The site on this bacterial protein, a putative cupin domain, posed a mixed chemical problem. Its strands displayed tyrosines, whose rings suit nonpolar packing while their hydroxyls need water or a hydrogen-bond partner. The surrounding loops added prolines, a glutamine and several negatively charged aspartates.

Target sequence: MISVKDAKGTPYDAAKHFGVYGLQKITEADSKRITVCYSYFQPDGGAEMSPSPKERVYYVTKGSITVNGKDGESHLLNEGDMIYIAPGEERDMTINNGKPAEVLVFIVTP

Starting minibinder, 74 residues: QPPLTRRERLIRKLYPIAEEYLERYGIDPASFGLDPNDLDISDIEIKLLVKFLLQSPEPDIVAKAKEFAEEFNQ

Folding the sequences together gives this model.
């Protein structure tokens, strides 16, 4: 079993994301099945509309974000809310209210 | 103790820029994994932090990050 302290993490480049600083907390060196990242988004940060081959869960720890799917689907997530994104589902992300947001990201490898 | 290398001096210039940004938003530098006494960070980590600062909505932070990036790439 592994514990990761808040001050620990490996900065990484999140493809198609911008205005973000992300730390990998649980990495592929720790688990073949799950990666856990903590991401700080600036008020004008976000993610471009894109799919991922892997399942994802976002959990909002601070602030508010909107996750949009293809064809007008939209999900408002406030602090404490989460969203499940299936493999191949396209989504973008925008940051609400002109304030930064923090998101815990779980990525599952089959 | 040996004098700081050029790289170590540059890293010391980067941390205050990041800390100034974080202070404005009330963010603990530890939440970014920043240790101002750690002068042995990788080029990738430097580039990711600089990229983040360059994308800041704060014009003075962007200006300082640009100045740092120009010096770092010399």
């Amino acid at each position: 079993m592994i514990s990761v302290k808040d001050a620990k993490g490996t900065p990484y480049d999140a493809a198609k994301h911008f205005g973000v600083y992300g730390l990998q907390k649980i990495t592929e060196a720790d688990s073949k099945r799950i990666t856990v990242c903590y991401s700080y988004f600036q008020p004008d940060g976000g993610a471009e509309m894109s799919p991922s081959p892997k399942e994802r869960v976002y959990y909002v720890t601070k602030g508010s974000i909107t996750v949009n799917g293809k064809d007008g689907e939209s999900h408002l997530l406030n602090e404490g809310d989460m969203i499940y994104i299936a493999p191949g589902e396209e989504r973008d992300m925008t940051i609400n209210n002109g304030k930064p947001a923090e998101v815990l990201v779980f990525i599952v490898t089959p | 103790q040996p004098p700081l290398t050029r790289r170590e001096r540059l890293i010391r210039k980067l941390y205050p820029i990041a800390e100034e940004y974080l202070e404005r938003y009330g963010i603990d530098p530890a939440s970014f994994g920043l240790d101002p006494n750690d002068l042995d960070i990788s080029d990738i980590e430097i580039k990711l932090l600089v990229k983040f600062l360059l994308q800041s909505p704060e014009p003075d932070i962007v200006a300082k990050a640009k100045e740092f990036a120009e010096e770092f790439n010399q």

All structures and binding outcomes described here were predicted by computation, and none was measured.

In the starting model, the binder's helix 2 laid Phe52 against target Gly19, Val20, Tyr21, Tyr40 and Gln42, while binder Leu48 and Lys51 met the target loop around Asp13. Helix 1 and the loop after it brought binder Tyr21, Ile27 and Phe32 onto target Tyr40. Both chains had a tyrosine at position 21. Each variant was built from and compared with the reference, meaning the best design so far.

## Variant 1: F52E/S56D

The prediction placed F52E/S56D far below the starting reference. Binder Phe52 had covered target Tyr21 and Tyr40, and both replaced residues had made backbone hydrogen bonds to target Gln42. The variant could not be positioned reliably, so its contacts were unknown. Burying a carboxylate in place of a ring would plausibly be costly, though Asp56 may have contributed.

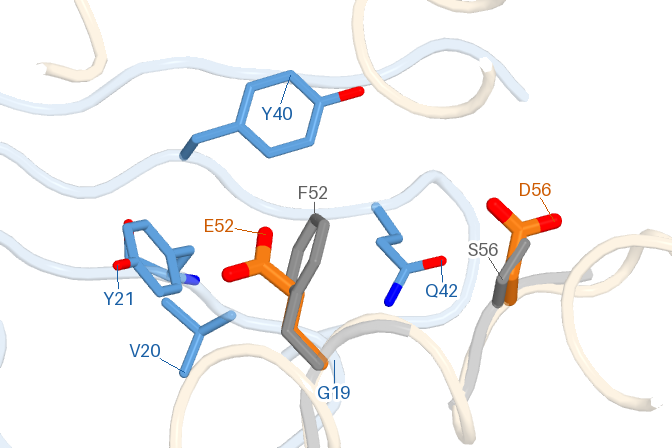
F52E/S56D is laid onto the earlier design's pose near target Tyr21, Tyr40 and Gln42, with old side chains gray, new ones orange and target residues blue. Each close-up shows one of several predicted models, with close polar atoms joined by dashes; the text follows the consensus of the predictions, so the two can differ.

## Variant 2: L48H/Q55E

L48H/Q55E gave a binder predicted to be looser than the reference. His48 still lay on target Pro11, Tyr12 and Asp13, and Glu55 kept the hydrogen bond to the backbone of target Gly19 while adding contact with Phe18. Binder Tyr21 and Phe52, however, both came away from target Tyr40. That loss may have outweighed new hydrogen bonds elsewhere.

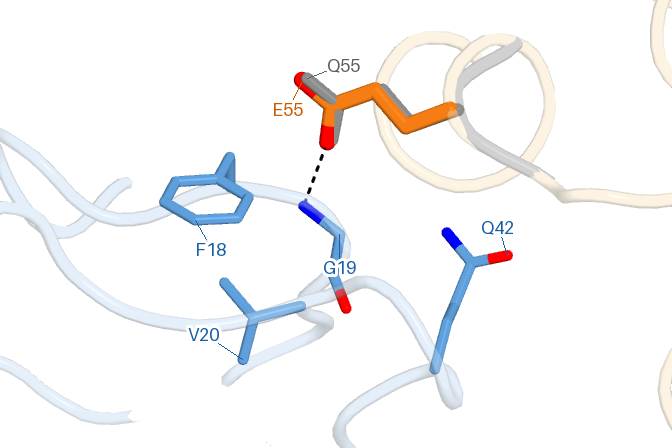
Q55E is shown with target Phe18, Gly19, Val20 and Gln42.

## Variant 3: L48Y

Introduced alone, L48Y had essentially no effect on predicted binding. Tyrosine covered target Pro11, Tyr12 and Asp13 as leucine had, and binder Pro57 gained contact with target Pro43. Binder Tyr21 and Phe52 again left target Tyr40, so that loss alone was unlikely to explain variant 2. Leu48 stayed.

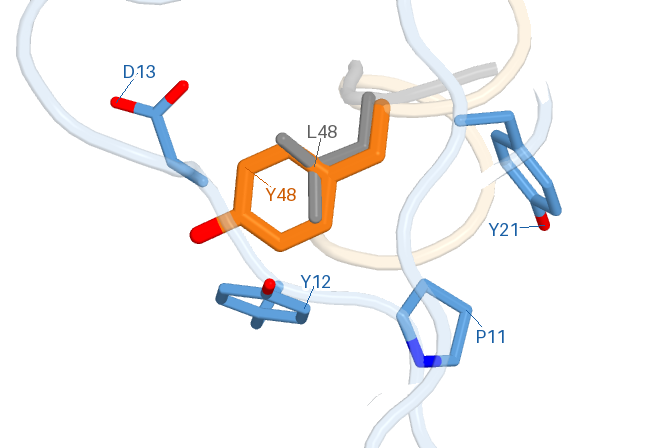
L48Y appears beside target Pro11, Tyr12, Asp13 and Tyr21.

## Variant 4: A30S

Modelling put A30S about level with the reference. Ala30, in the binder loop after helix 1, only grazed target Asp6 and Ala7, whereas serine rested against Ala7. A small extra contact at the rim apparently counted for little, and it was not kept.

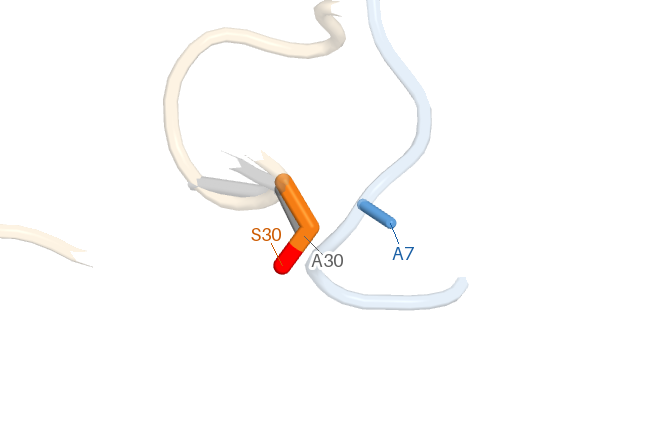
A30S is drawn next to target Ala7.

## Variant 5: S31K/P57K

With S31K/P57K, the binder was predicted to be tighter, and it became the reference. Ser31 had hardly reached the target, but Lys31 formed a salt bridge with target Asp6. In the loop after helix 2, position 57 moved its contact from target Gln42 to Asp44, and binder Gln55 lost a backbone hydrogen bond to Gln42. Both lysines put positive charge beside an aspartate, a plausible benefit that could not be assigned to either alone.

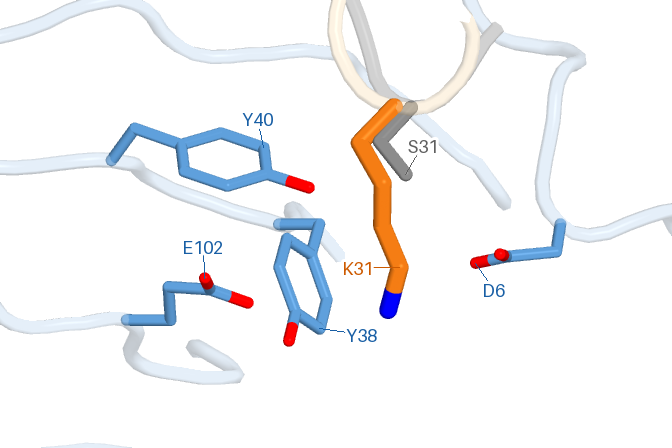
S31K is shown among target Asp6, Tyr38, Tyr40 and Glu102.

## Variant 6: K31S/F32I/F72Y

In the new reference, K31S/F32I/F72Y impaired predicted binding. Restoring Ser31 traded the salt bridge with target Asp6 for a backbone hydrogen bond to target Tyr40. Ile32 touched target Tyr21 and Tyr40 as phenylalanine had, and position 72 in helix 3 made no lasting contact in either form. The lost charge was a reasonable suspect, but so was the fit of a beta-branched isoleucine.

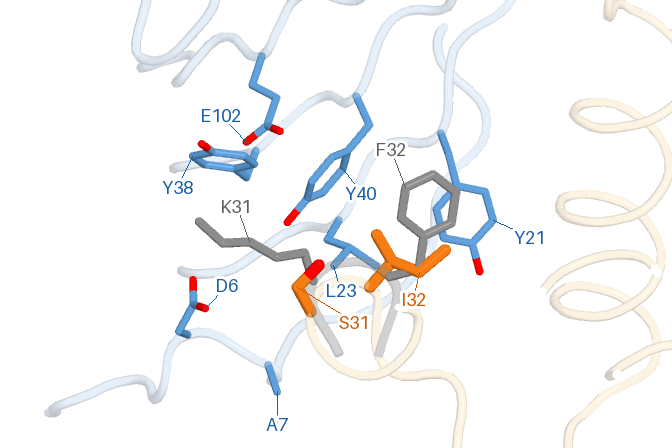
K31S/F32I is shown near target Asp6, Tyr21, Tyr38 and Tyr40.

## Variant 7: E45T

The calculation ranked E45T above the reference, and it was carried forward. Glutamate and threonine at this helix 2 position both lay against target Pro11, so the contacts did not explain the gain. Possibly a small neutral side chain was easier to shield from water beside a proline, or shedding negative charge suited the acidic site.

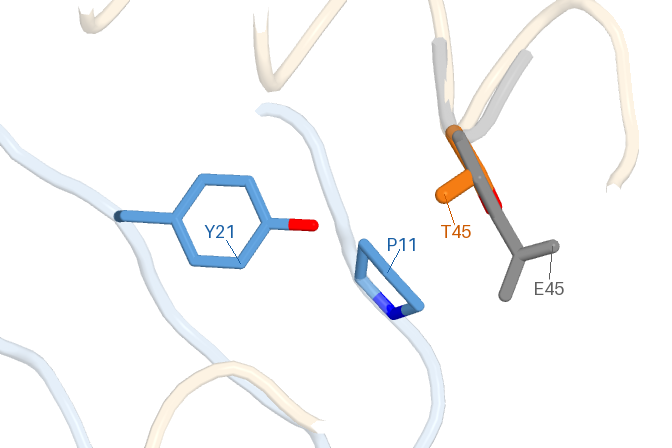
E45T appears with target Pro11 and Tyr21.

## Variant 8: A30N/Q55T

A30N/Q55T was expected to bind more loosely than the reference. Gln55 had touched target Phe18 and hydrogen-bonded to the backbone of Gly19. The shorter threonine lost both interactions and bonded to target Gln42 instead, while Asn30 only brushed target Ala7, where alanine had rested in this reference. Reach at position 55 may have mattered, although neither substitution was tested alone.

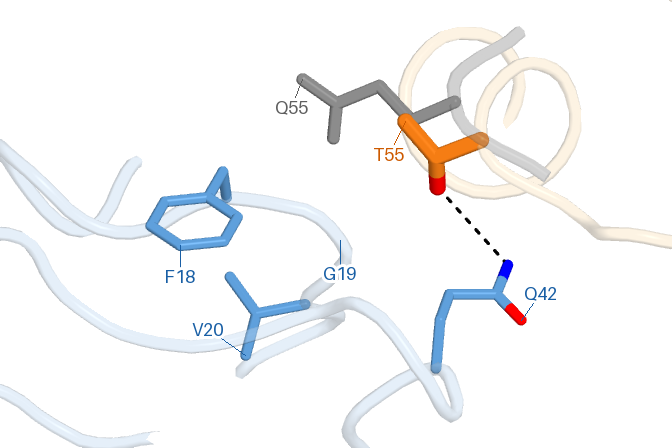
Q55T is drawn beside target Phe18, Gly19, Val20 and Gln42.

## Variant 9: Y21L/K51Y

Introducing Y21L/K51Y severely weakened predicted binding. Binder Tyr21 had leaned on target Tyr40 and hydrogen-bonded to it, whereas leucine found no stable partner. Lys51 had formed a salt bridge with target Asp13, whereas tyrosine merely skimmed target His17. New contacts between binder Tyr25 and target Gln42 apparently could not make up for the two losses.

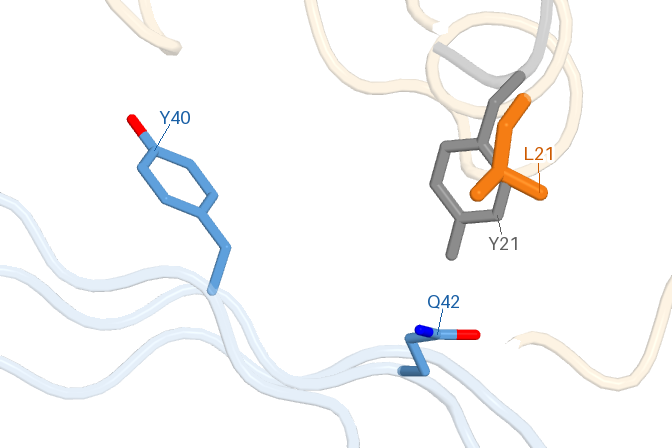
Binder substitution Y21L is shown with target Tyr40 and Gln42.

## Variant 10: F32N/L49F

The prediction set F32N/L49F far beneath the reference. Asn32 remained against target Tyr21 and Tyr40 and added a backbone hydrogen bond to the former. Phe49 in helix 2 touched target Tyr21 as leucine had. The contacts alone gave no reason for the drop, but a polar amide may have been a poor cover for two rings, or the larger Phe49 may have crowded the site.

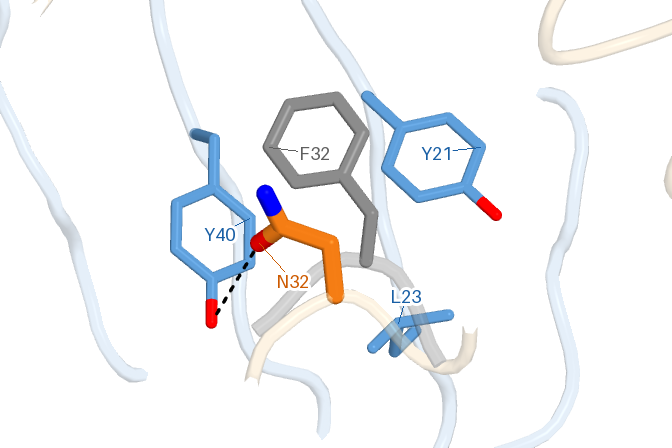
F32N appears near target Tyr21, Leu23 and Tyr40.

## Variant 11: K31E/F32H

K31E/F32H yielded a binder modelled as much looser than the reference. Reversing the charge at position 31 replaced the salt bridge to target Asp6 with one to target Lys62, but also put the carboxylate near target Glu102. His32 touched target Tyr40 and Glu102 and lost target Tyr21. Charge repulsion and reduced nonpolar cover were both plausible costs.

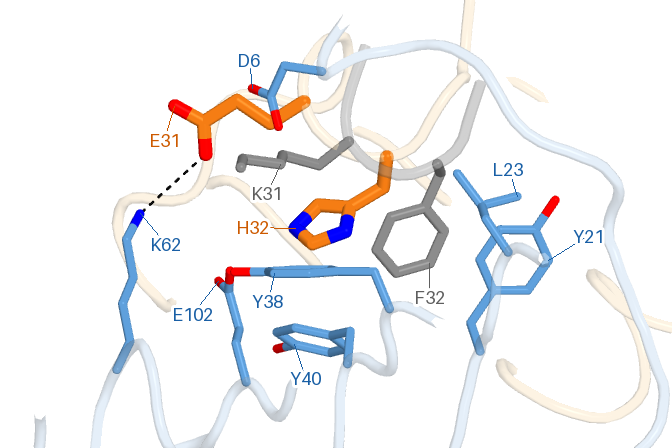
K31E/F32H is shown with target Asp6, Tyr21, Tyr40, Lys62 and Glu102.

## Variant 12: T45F/F52H/S56T

Together, T45F/F52H/S56T greatly impaired computed binding. Phe45 stayed on target Pro11. His52 kept most of phenylalanine's neighbours and added hydrogen bonds to target Val20 and Gln42, but lost Gly19. Thr56 touched target Gln42 without serine's backbone hydrogen bond. No single cause was isolated, though histidine's new bonds may not have repaid the cost of taking a polar ring out of water.

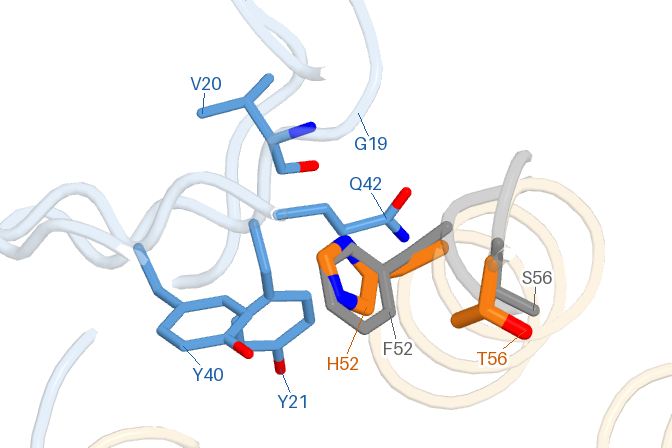
F52H/S56T is drawn with target Gly19, Val20, Tyr21, Tyr40 and Gln42.

## Variant 13: I27S/L48Y/F52G

Modelling placed I27S/L48Y/F52G far below the reference, with no dependable bound arrangement. Previously, Ile27 had touched target Tyr40, Leu48 the target loop around Tyr12, and Phe52 the middle of the site. Since L48Y had been neutral in an earlier background, suspicion fell on the other two. Glycine was the likelier cause, because it removes the whole ring and tends to destabilize helices.

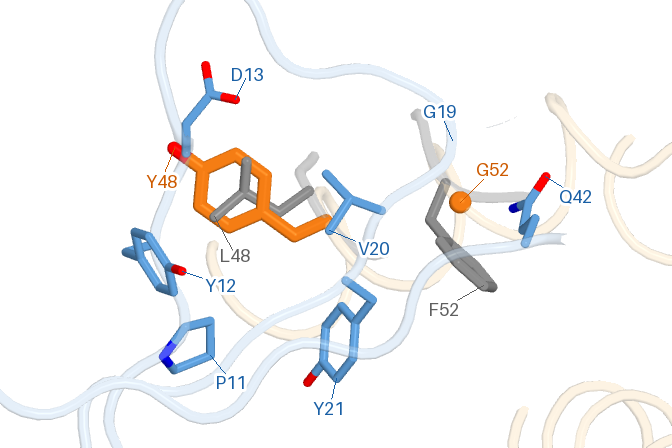
L48Y/F52G is shown near target Pro11, Tyr12, Asp13, Tyr21 and Gln42.

## Variant 14: I27V/S56K

I27V/S56K was predicted to bind far more weakly than the reference. Ile27 had rested on target Tyr40, and Ser56 had made a backbone hydrogen bond to target Gln42. The new complex was too uncertain for its contacts to explain anything. Valine was the milder change, so the long lysine may have disturbed the loop after helix 2.

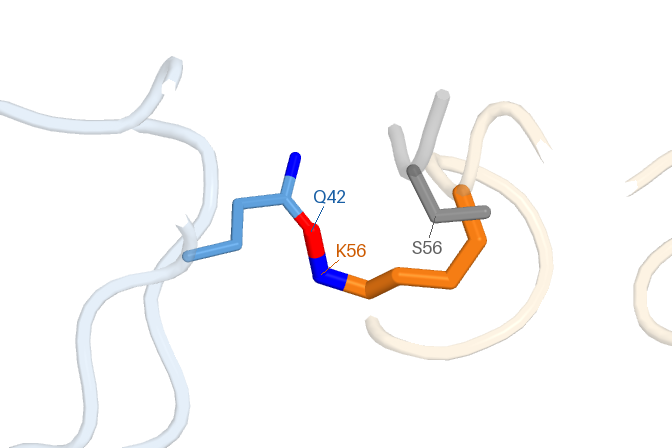
S56K appears beside target Gln42.

## Variant 15: E23D/I27S

When introduced, E23D/I27S improved predicted binding, and both substitutions joined the reference. Ser27 kept isoleucine's contact with target Tyr40 and added a hydrogen bond to it. Binder Leu22 also reached that tyrosine, while Lys31 lost its salt bridge to target Asp6. Position 23 in helix 1 had no steady contact before or after, which made serine's hydrogen bond the more direct explanation, though an indirect effect of Asp23 remained possible.

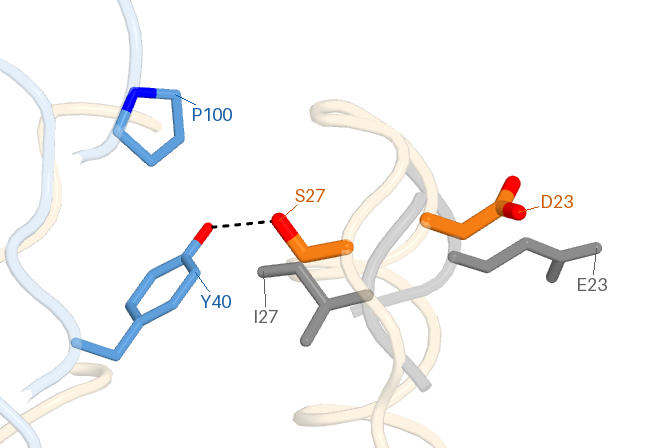
E23D/I27S is shown with target Tyr40 and Pro100.

## Variant 16: L34F

The calculation left L34F roughly even with the reference. Leu34 had made no consistent contact from its loop, whereas phenylalanine reached target Tyr21. Binder Phe32 also gained target Tyr38, and Lys31 regained its salt bridge to target Asp6. These extra contacts brought no evident advantage, and Leu34 was retained.

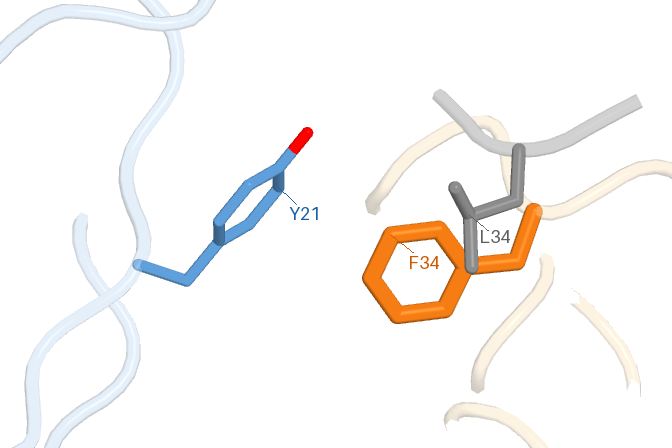
L34F is drawn next to target Tyr21.

## Variant 17: K31R/L48F/L49V

With K31R/L48F/L49V, the binder was expected to be much looser. Lys31 had a salt bridge to target Glu102 in this reference, and arginine bridged both Glu102 and Asp6. Phe48 added contact with target Tyr21, which the smaller Val49 still touched. Binder Ser27, however, switched its hydrogen bond from target Tyr40 to Glu102, and helix 1 lost contacts with target Gln42 and Pro43. The local gains may have come with an unfavorable shift of the wider interface.

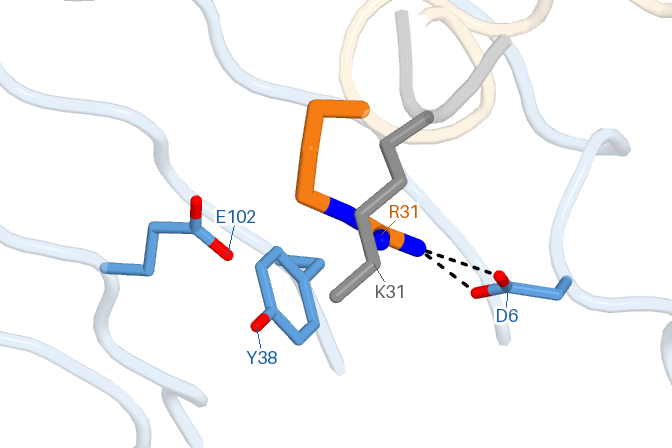
K31R appears among target Asp6, Tyr38 and Glu102.

## Variant 18: A30E/F32L/D38N

Adding A30E/F32L/D38N strengthened predicted binding, and all three loop substitutions were kept. Leu32 covered target Tyr21 and Tyr40 as phenylalanine had. Position 30 still only grazed target Ala7, and position 38 had no stable contact in either form, so the contacts left the gain unexplained. Leucine may have fitted the tyrosines better while remaining nonpolar, but its effect was not isolated.

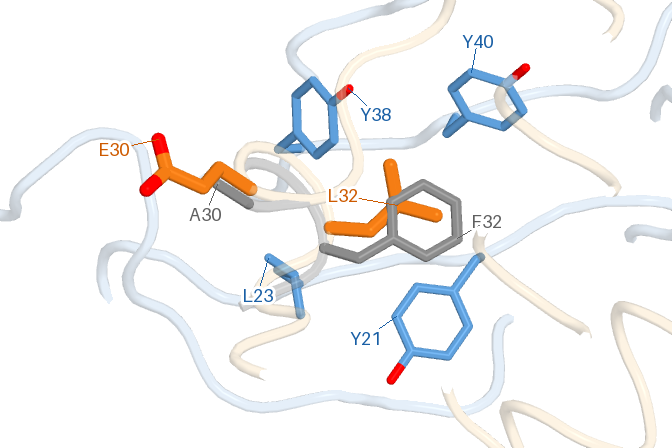
A30E/F32L is shown near target Tyr21, Leu23, Tyr38 and Tyr40.

## The resulting design

Variant 18 was the best design overall and was predicted to bind far better than the start. It carried E23D/I27S/A30E/S31K/F32L/D38N/E45T/P57K.

Final sequence: QPPLTRRERLIRKLYPIAEEYLDRYGSDPEKLGLDPNNLDISDITIKLLVKFLLQSKEPDIVAKAKEFAEEFNQ

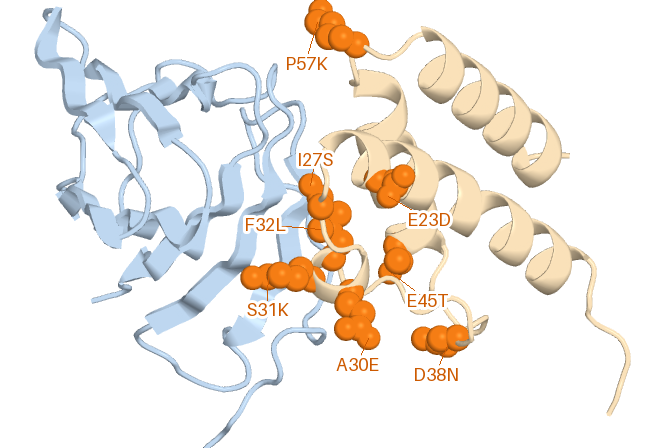
The whole final complex is shown with the target pale blue, the binder pale orange and side chains that differ from the start as orange spheres.

## What the target wanted

The predictions favored nonpolar cover over target Tyr21 and Tyr40, supplied by binder Phe52 and by leucine or phenylalanine at position 32, with Leu22 and Leu49 alongside. Over the target loop from Pro11 to Asp13, binder position 48 accepted leucine or tyrosine, and threonine was preferred to glutamate at 45, the only gain traced to a single substitution.

Around that centre, the favored designs had polar groups of suitable reach: binder Ser27 for target Tyr40, Gln55 for the backbone of target Gly19, and a small Ser56 making a backbone hydrogen bond to target Gln42. Binder Tyr21 also lay against Gln42. Lysines faced the acidic rim, with binder position 31 near target Asp6 and Glu102, 51 at Asp13, and 57 at Asp44.

The predictions disfavored variants with polar residues at binder positions 32 or 52, glycine at 52, an acid at 31, a larger residue at 56, or the joint loss of Tyr21 and Lys51. Each warning came from combined substitutions and was less certain for any one position. Extra hydrogen bonds and salt bridges did not rescue variants that gave up the nonpolar cover on the target's tyrosines.